# Shaping a nanobody against UPF0235 protein KDB31_10990

A glutamate stood out on the strands of UPF0235 protein KDB31_10990, from Acidimicrobiales. Set among valines and alanines, it offered a binder a negative charge beside a nonpolar surface. Every structure and binding effect described here was predicted by computer, and none was measured.

Target sequence: MSEAVWAQQTDRGWVLRIRVQPSAGRSKVVGEHGGALKVRVAAPANEGKANAELVRFLAKTLGVSRGSVELVSGERSRDKAVAVQCDADAIQGLASDLRGR

Starting nanobody: QVQLQESGGGLVQAGGSLRLSCAASGNIFSNAIMGWYRQAPGKEREFVAGINIFSTDYADSVKGRFTISRDNAKNTVYLQMNSLKPEDTAVYYCAAKLFFRKKLYWGQGTQVTVSS

Co-folded model of the target and the binder:
Amino acid sequence: MSEAVWAQQTDRGWVLRIRVQPSAGRSKVVGEHGGALKVRVAAPANEGKANAELVRFLAKTLGVSRGSVELVSGERSRDKAVAVQCDADAIQGLASDLRGR
Amino acid sequence: QVQLQESGGGLVQAGGSLRLSCAASGNIFSNAIMGWYRQAPGKEREFVAGINIFSTDYADSVKGRFTISRDNAKNTVYLQMNSLKPEDTAVYYCAAKLFFRKKLYWGQGTQVTVSS
Repeated sequence: MSEAVWAQQTDRGWVLRIRVQPSAGRSKVVGEHGGALKVRVAAPANEGKANAELVRFLAKTLGVSRGSVELVSGERSRDKAVAVQCDADAIQGLASDLRGR
Repeated sequence: QVQLQESGGGLVQAGGSLRLSCAASGNIFSNAIMGWYRQAPGKEREFVAGINIFSTDYADSVKGRFTISRDNAKNTVYLQMNSLKPEDTAVYYCAAKLFFRKKLYWGQGTQVTVSS
């Protein structure tokens, strides 16, 4: 795969297609689901807490500040679009790890 | 700075169709959520439909009747409105929300009137 189907580059960074799975365990990237990056989120199904944890977790995972991560759609849905200001190496590294599994 | 120009409004009978267009200045679609809002007389402006690079979203009142789409080459967003009802009568506004900015940019609006 030449590019991750869940990530589209923009001139300001990236937009990610995310499928969220609420969990009592810790947050982690768990794979791909229907053209989306599937992310287990350590928060109750309560949308405000789950959205905040998703933003925190993606910022940590991609090595950027929380201000570089914005939920852009799907506030009350498991299917979300998230804008991130990160370099391509962060996206490519995550995509390569998922494909190497 | 961002300029949005709507077109395609008019008078139509109930059950009819209209297609609205919104031409945007510059090449902003990769960095924005584009959408349509509407405002009927005496009411607050309400969300109708939105589109980003991965997905579309609709207000419940228009699902199955309205379709939002975009043409990136023309930098234009469309709203296909089918099975129109008198309750759809409103000024329709194109809007853009640029990522990492709080301000919404608005077009001038186009009147849609659906007669019984």

That glutamate, target Glu70, formed a salt bridge with Lys97 in the nanobody's third binding loop, CDR3, where Phe99 and Phe100 covered the neighboring surface. In CDR2, Ile53 and Phe54 lay against target Gln8 and Val15, while CDR1 reached target Thr10 and Val72. Numbering ran sequentially along each chain, without an antibody scheme.

Each round changed the nanobody and compared the result with the reference, the best design so far, initially the starting sequence.

## Round 1: phenylalanine 54 to leucine, phenylalanine 100 to glycine

The modelled interaction became much weaker. Phe54 had rested on target Gln8 and Val15 through Arg17, while Phe100 had spanned target Ser68 through Glu70 and Ala83 through Gln85. The variant could not be placed reliably, plausibly because removing both rings took away too much packing surface.

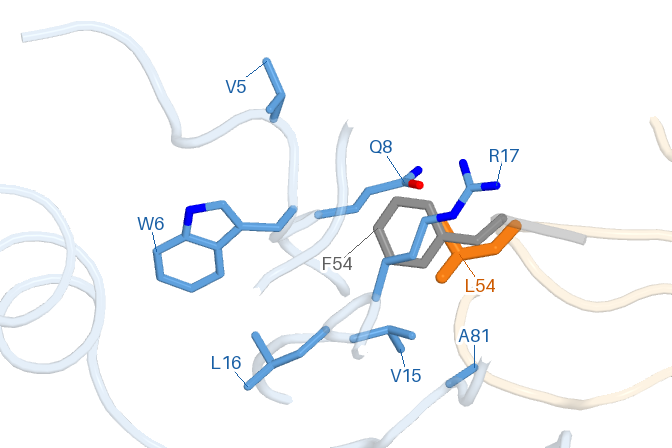
Phenylalanine 54 (old side chain, gray) to leucine (new, orange), with target residues including Gln8, Val15 and Arg17 in blue. Each close-up shows one of several predicted models, with close polar atoms joined by dashes; the discussion ignores those that don't recur across predictions.

## Round 2: phenylalanine 54 to glutamate, lysine 97 to asparagine

The calculation strongly disfavored this pair and gave no dependable complex. Asparagine could not keep the salt bridge to target Glu70, and a charged glutamate probably suited target Val15 and Leu16 poorly, since burying a charge strips away its water.

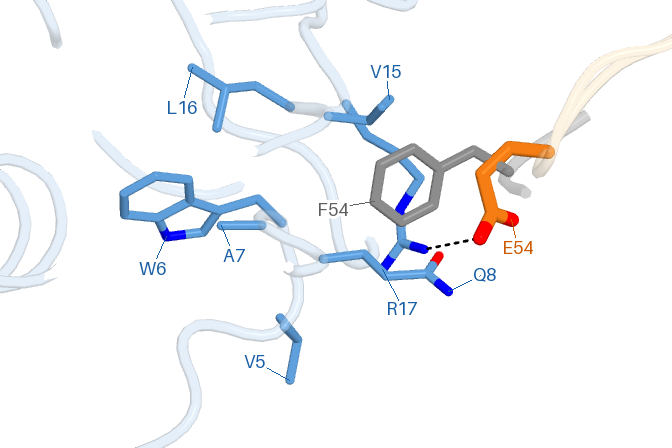
Phenylalanine 54 to glutamate, near target Val15, Leu16 and Arg17.

## Round 3: isoleucine 53 to aspartate, phenylalanine 54 to methionine

These changes were expected to hurt badly. Both original side chains had covered target Gln8 and Val15. The new arrangement was uncertain, but an acid and a flexible chain probably made a poorer cover for that patch.

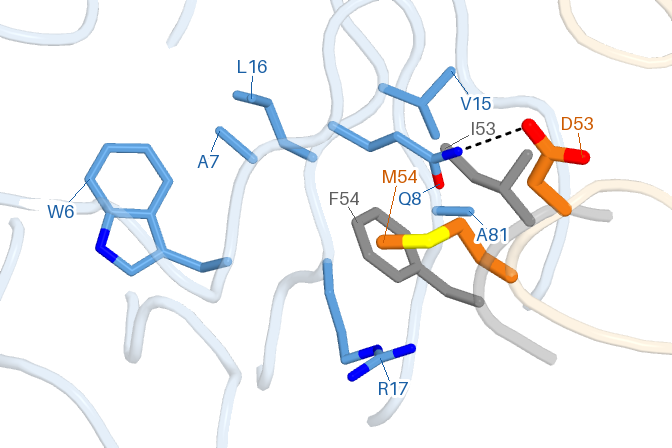
Isoleucine 53 to aspartate and phenylalanine 54 to methionine, with target Gln8 and Val15.

## Round 4: phenylalanine 99 to threonine, phenylalanine 100 to tyrosine

Predicted binding fell sharply, and no trustworthy pose emerged. Phe99 had touched target Val15, Val72 and Ala83, a nonpolar set that small, polar threonine may have matched poorly. The hydroxyl added at position 100 could equally have been responsible.

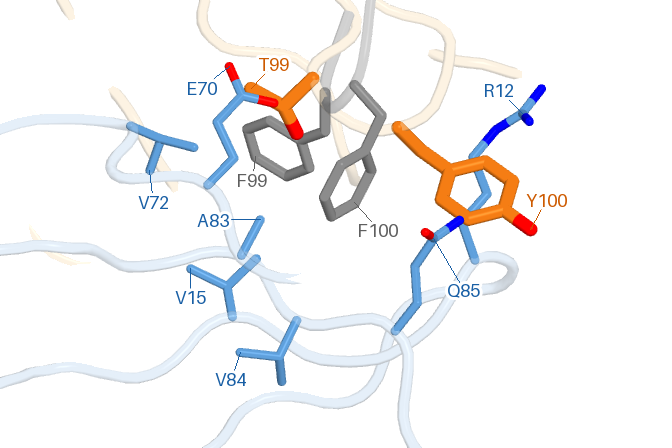
Phenylalanine 99 to threonine and phenylalanine 100 to tyrosine, overlaid on the reference pose by target Val72 and Ala83.

## Round 5: asparagine 31 to phenylalanine, isoleucine 33 to valine

The modelled interaction was essentially unchanged, so the reference stayed. Phe31 lost the hydrogen bond to target Thr10 without finding a lasting partner, and Val33 only grazed target Val72. Other contacts may have compensated: Ser30 traded target Thr10 for a hydrogen bond to Asp11, Ala32 met target Val72, and Phe99 reached target Thr10.

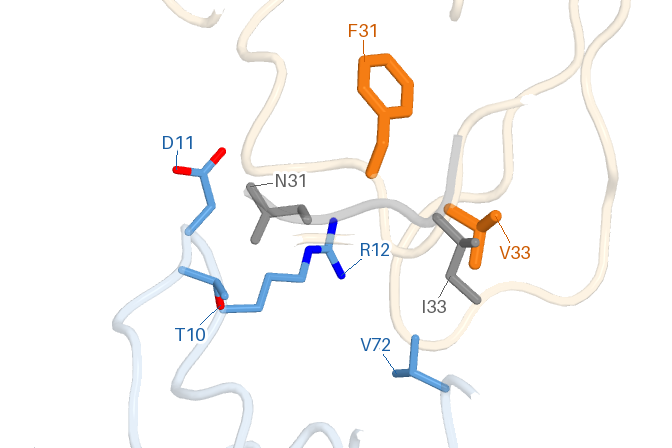
Asparagine 31 to phenylalanine and isoleucine 33 to valine, with target Thr10, Asp11 and Val72.

## Round 6: asparagine 31 to serine, phenylalanine 100 to methionine

This combination was disfavored by the calculation, and its placement was unclear. Asn31 had just proved replaceable, so the likelier cost was losing the flat ring that lay across the target strands bearing Val69 and Val84.

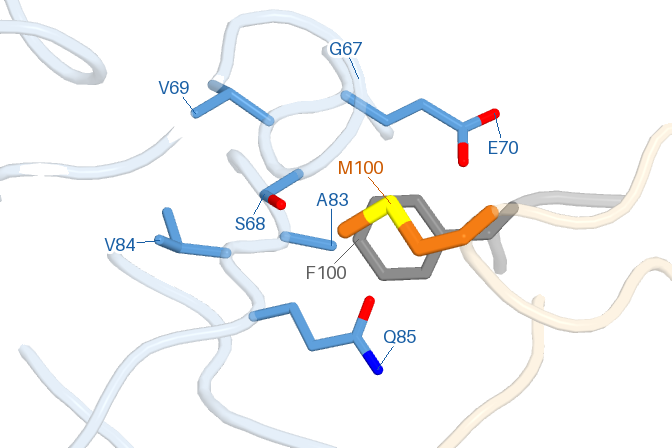
Phenylalanine 100 to methionine, beside target Val69, Glu70 and Val84.

## Round 7: asparagine 31 to threonine, isoleucine 33 to tyrosine

A weaker modelled interaction followed. Asn31 had bonded to target Thr10, and Ile33 had leaned on target Val72. Tyrosine may have been too bulky there, although no reliable structure was available to support that reading.

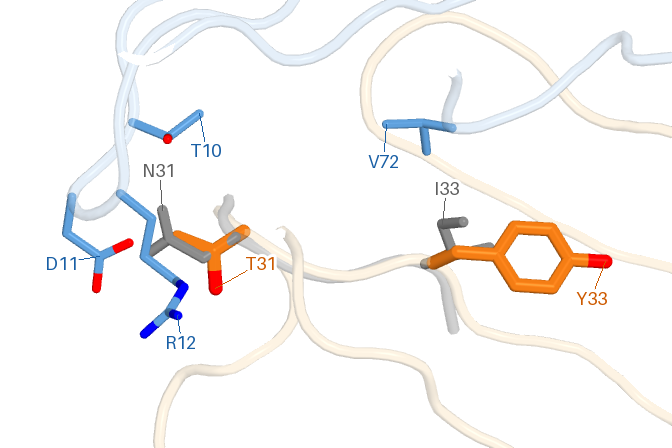
Asparagine 31 to threonine and isoleucine 33 to tyrosine, with target Thr10 and Val72.

## Round 8: asparagine 31 to serine, phenylalanine 99 to leucine

The calculation favored this pair, which became the reference. Where Asn31 had bonded to target Thr10, Ser31 hydrogen-bonded to target Asp11 and Arg12. Leu99 kept target Ala83 but exchanged Val15 and Val72 for Arg12, which the binder's Leu98 now also touched. The gain may have come from engaging this target loop, whose arginine offered both a polar tip and a carbon stem for packing.

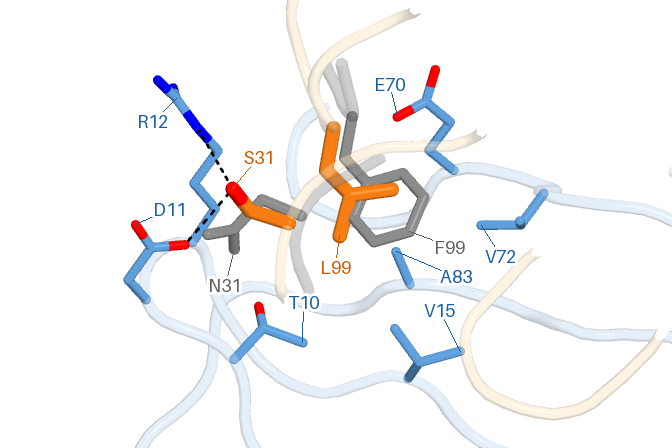
Asparagine 31 to serine and phenylalanine 99 to leucine, with target Asp11, Arg12 and Ala83.

## Round 9: serine 30 to asparagine, serine 55 to isoleucine

The modelled interaction grew stronger, and both changes were carried forward. Asn30 settled against target Thr10, which serine had only brushed. Ile55 gave up a hydrogen bond to target Ser73 and lay along target Asp79, Lys80 and Ala81. The added packing apparently outweighed that loss, as well as the lost bonds from Ser31 to target Asp11 and from the Phe54 backbone to target Arg17.

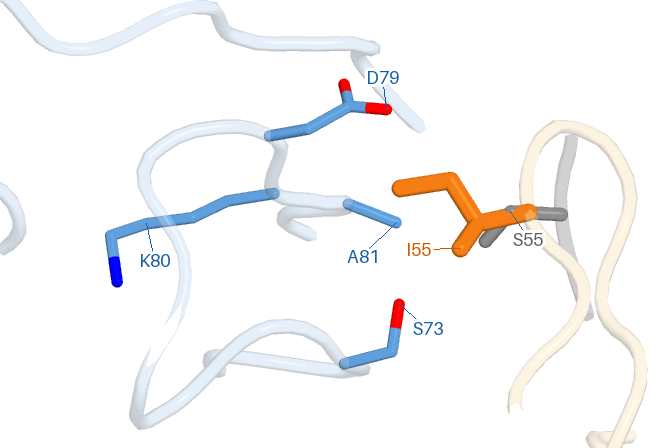
Serine 55 to isoleucine, with target Ser73, Asp79, Lys80 and Ala81.

## Round 10: phenylalanine 54 to glutamine, leucine 98 to tyrosine

Together these were expected to hurt greatly. Phe54 had by now covered target Trp6 through Gln8 and Val15 through Arg17, whereas Gln54 scarcely reached that arginine. Ile55 also lost target Asp79 and Lys80 while gaining Arg17. Tyr98 kept leucine's contact with target Arg12, making the missing ring at position 54 the likelier cause.

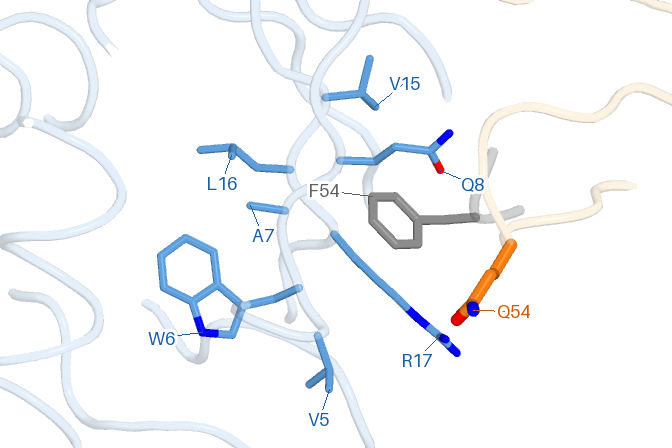
Phenylalanine 54 to glutamine, near target Trp6, Val15 and Arg17.

## Round 11: phenylalanine 29 to leucine, isoleucine 33 to valine

Together these were expected to help, and the variant became the reference. Neither residue at position 29 held a steady contact, and Val33 touched target Val72 as isoleucine had. Ser31 regained its bond to target Asp11, while Arg101 stopped packing against the similarly charged target Arg12. The changed residues' own contacts did not explain the gain.

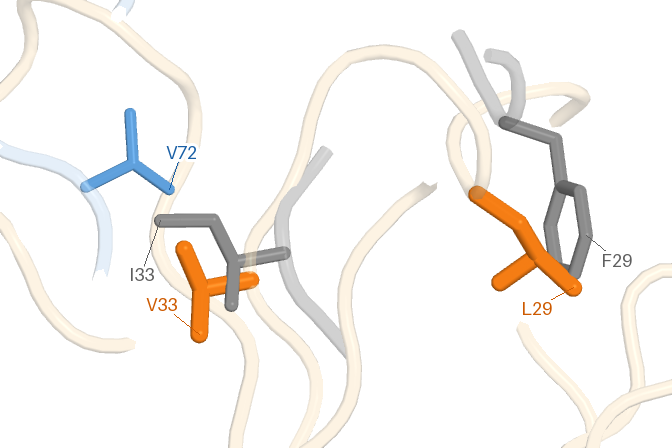
Phenylalanine 29 to leucine and isoleucine 33 to valine, with target Val72.

## Round 12: isoleucine 53 to leucine, isoleucine 55 to serine

The interaction weakened in the model. Leu53 retained target Gln8 and Val15, but Ser55 left target Asp79 through Ala81 to bond with Ser73 again. Phe54 recovered its backbone bond to target Arg17 yet lost Trp6 and Ala7, and Val33 lost target Val72. As in round 9, packing at position 55 seemed worth more than the hydrogen bonds.

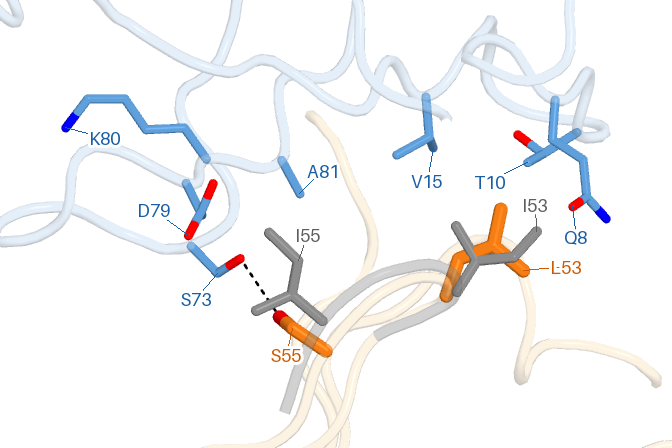
Isoleucine 53 to leucine and isoleucine 55 to serine, with target Val15, Ser73 and Ala81.

## Round 13: asparagine 52 to tryptophan, phenylalanine 54 to valine

This variant was heavily disfavored by the calculation and had no convincing pose. Asn52 had fitted against target Val72 and hydrogen-bonded to target Ser73. Tryptophan may have crowded that spot, while valine was probably too short to replace the ring at position 54.

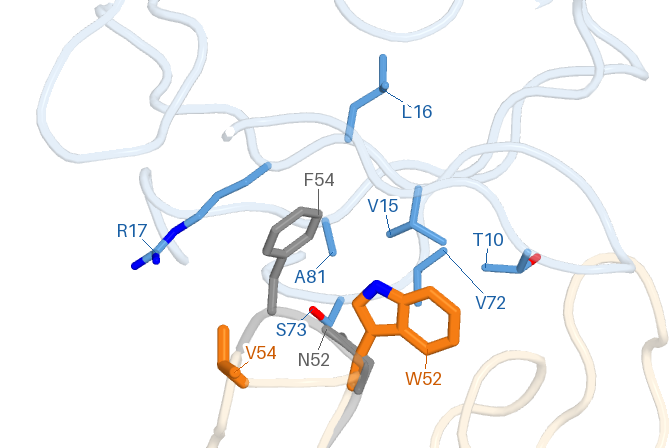
Asparagine 52 to tryptophan and phenylalanine 54 to valine, overlaid on the reference pose by target Val15, Val72 and Ser73.

## Round 14: isoleucine 55 to leucine, lysine 97 to leucine

The result was a far weaker modelled interaction. Leu55 preserved the contacts with target Asp79 through Ala81, but Leu97 lost the salt bridge to target Glu70 and found no substitute. Ser31 and Leu98 also stopped packing against target Arg12. Losing the lysine probably mattered most, and a new salt bridge from Arg101 to target Asp11 did not rescue the design.

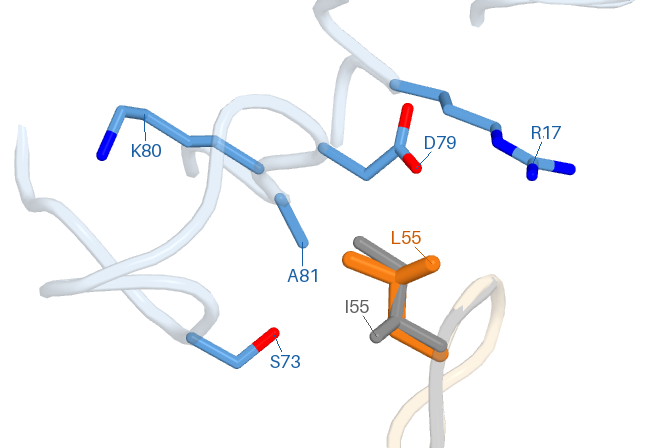
Isoleucine 55 to leucine, beside target Asp79, Lys80 and Ala81.

## Round 15: serine 31 to arginine, phenylalanine 100 to tyrosine

Computed binding dropped steeply, leaving the geometry in doubt. Ser31 had sat against target Asp11 and Arg12, where another arginine might have been repelled. Tyrosine again added a hydroxyl to a closely packed ring, so either change could have contributed.

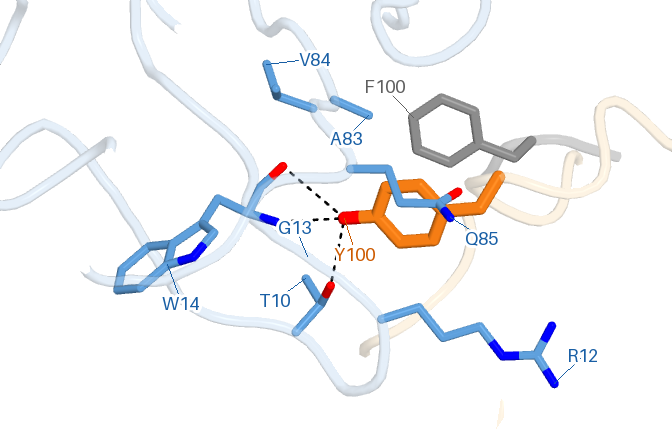
Phenylalanine 100 to tyrosine, with target Arg12, Trp14 and Gln85.

## Round 16: lysine 97 to aspartate, phenylalanine 100 to tyrosine

The calculation came out strongly against these changes. No pose was secure, but aspartate in place of lysine would have faced target Glu70 with a like charge, presumably turning attraction into repulsion. Its effect could not be separated from that of Tyr100.

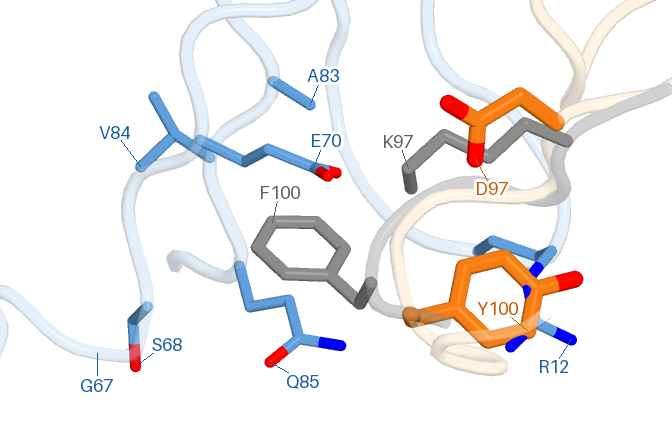
Lysine 97 to aspartate and phenylalanine 100 to tyrosine, overlaid on the reference pose by target Glu70 and Val84.

## Round 17: phenylalanine 54 to tyrosine, lysine 97 to histidine

Binding was expected to suffer severely, and the complex could not be modelled with confidence. Histidine, shorter than lysine and mostly uncharged at neutral pH, was probably a poor partner for target Glu70. Whether position 54 could accept a hydroxyl remained unresolved.

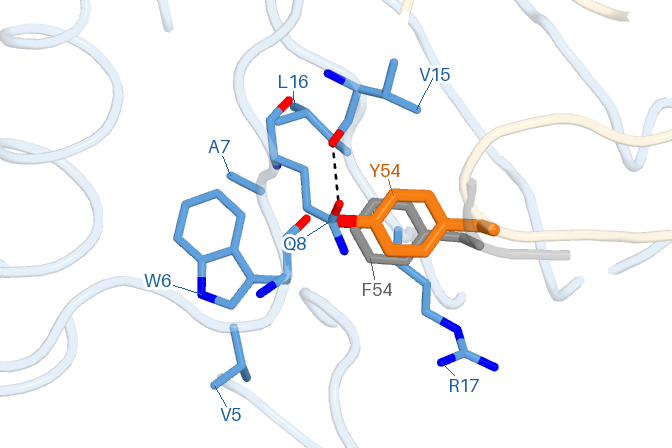
Phenylalanine 54 to tyrosine, near target Trp6, Gln8 and Val15.

## Round 18: phenylalanine 54 to tryptophan, phenylalanine 100 to leucine

The modelled interaction got much weaker, although many contacts survived. Trp54 lost target Gln8 but reached Ala81 and hydrogen-bonded to the target's Val15 backbone. Leu100 kept its backbone bond to target Glu70 and touched Arg12, but no longer covered target Ser68 through Glu70. Ser31 and Leu98 lost their packing against target Arg12. The new contacts apparently could not replace the fit of the phenylalanines.

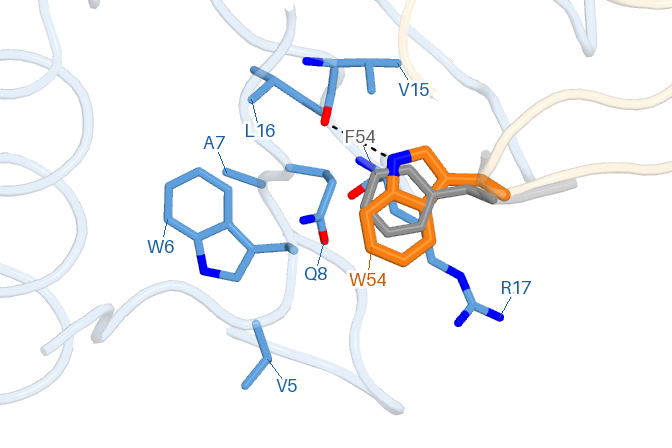
Phenylalanine 54 to tryptophan, with target Trp6, Val15 and Arg17.

## Round 19: serine 31 to glycine, phenylalanine 100 to isoleucine

The calculation disfavored this pair by a wide margin, with no settled placement. Glycine lacked a hydroxyl to offer target Asp11, and branched isoleucine probably could not span the target strands as the ring had.

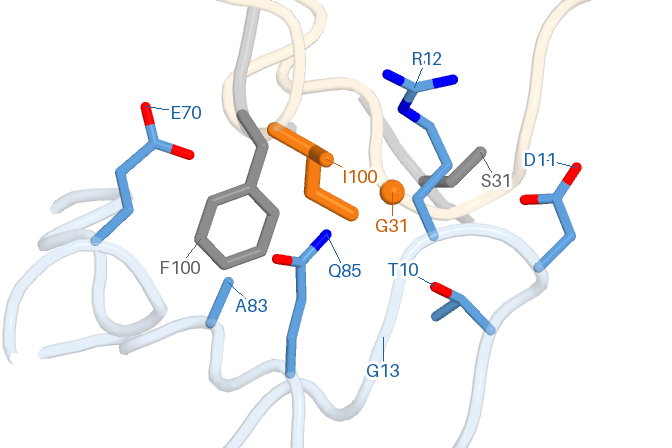
Serine 31 to glycine and phenylalanine 100 to isoleucine, overlaid on the reference pose by target Asp11, Glu70 and Ala83.

## The resulting design and what this target wanted

The best design came from round 11, and its predicted interaction was far stronger than the starting one, with a confidently modelled interface. It carried Ser31 and Leu99 from round 8, Asn30 and Ile55 from round 9, and Leu29 and Val33 from round 11.

Final nanobody: QVQLQESGGGLVQAGGSLRLSCAASGNILNSAVMGWYRQAPGKEREFVAGINIFITDYADSVKGRFTISRDNAKNTVYLQMNSLKPEDTAVYYCAAKLLFRKKLYWGQGTQVTVSS

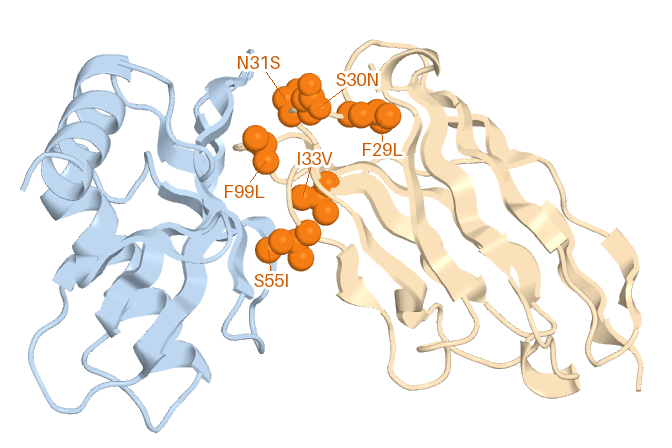
The final complex, with the target pale blue, the binder pale orange and side chains differing from the start as orange spheres.

Because changes always came in pairs, preferences at single positions remained inferences. The predictions favored an interface carried by Phe54 across the target surface around Gln8 and Val15, Phe100 across target Val69 and Val84, and positively charged Lys97 opposite target Glu70. Every variant that replaced any of these was disfavored.

Around that core, they favored aliphatic side chains: Val33 on target Val72, Ile53 on target Val15, Ile55 along target Asp79 through Ala81, and Leu99 on target Ala83. Small polar residues suited the hydrogen-bonding sites, with Ser31 at target Asp11 and Asn52 at target Ser73.

The predictions argued against acids at binder positions 53, 54 and 97, large rings at 33 and 52, and giving up the packing at 55 for a hydrogen bond. Even related aromatic residues at 54 and 100 appeared only in disfavored designs, leaving phenylalanine the preferred choice at both.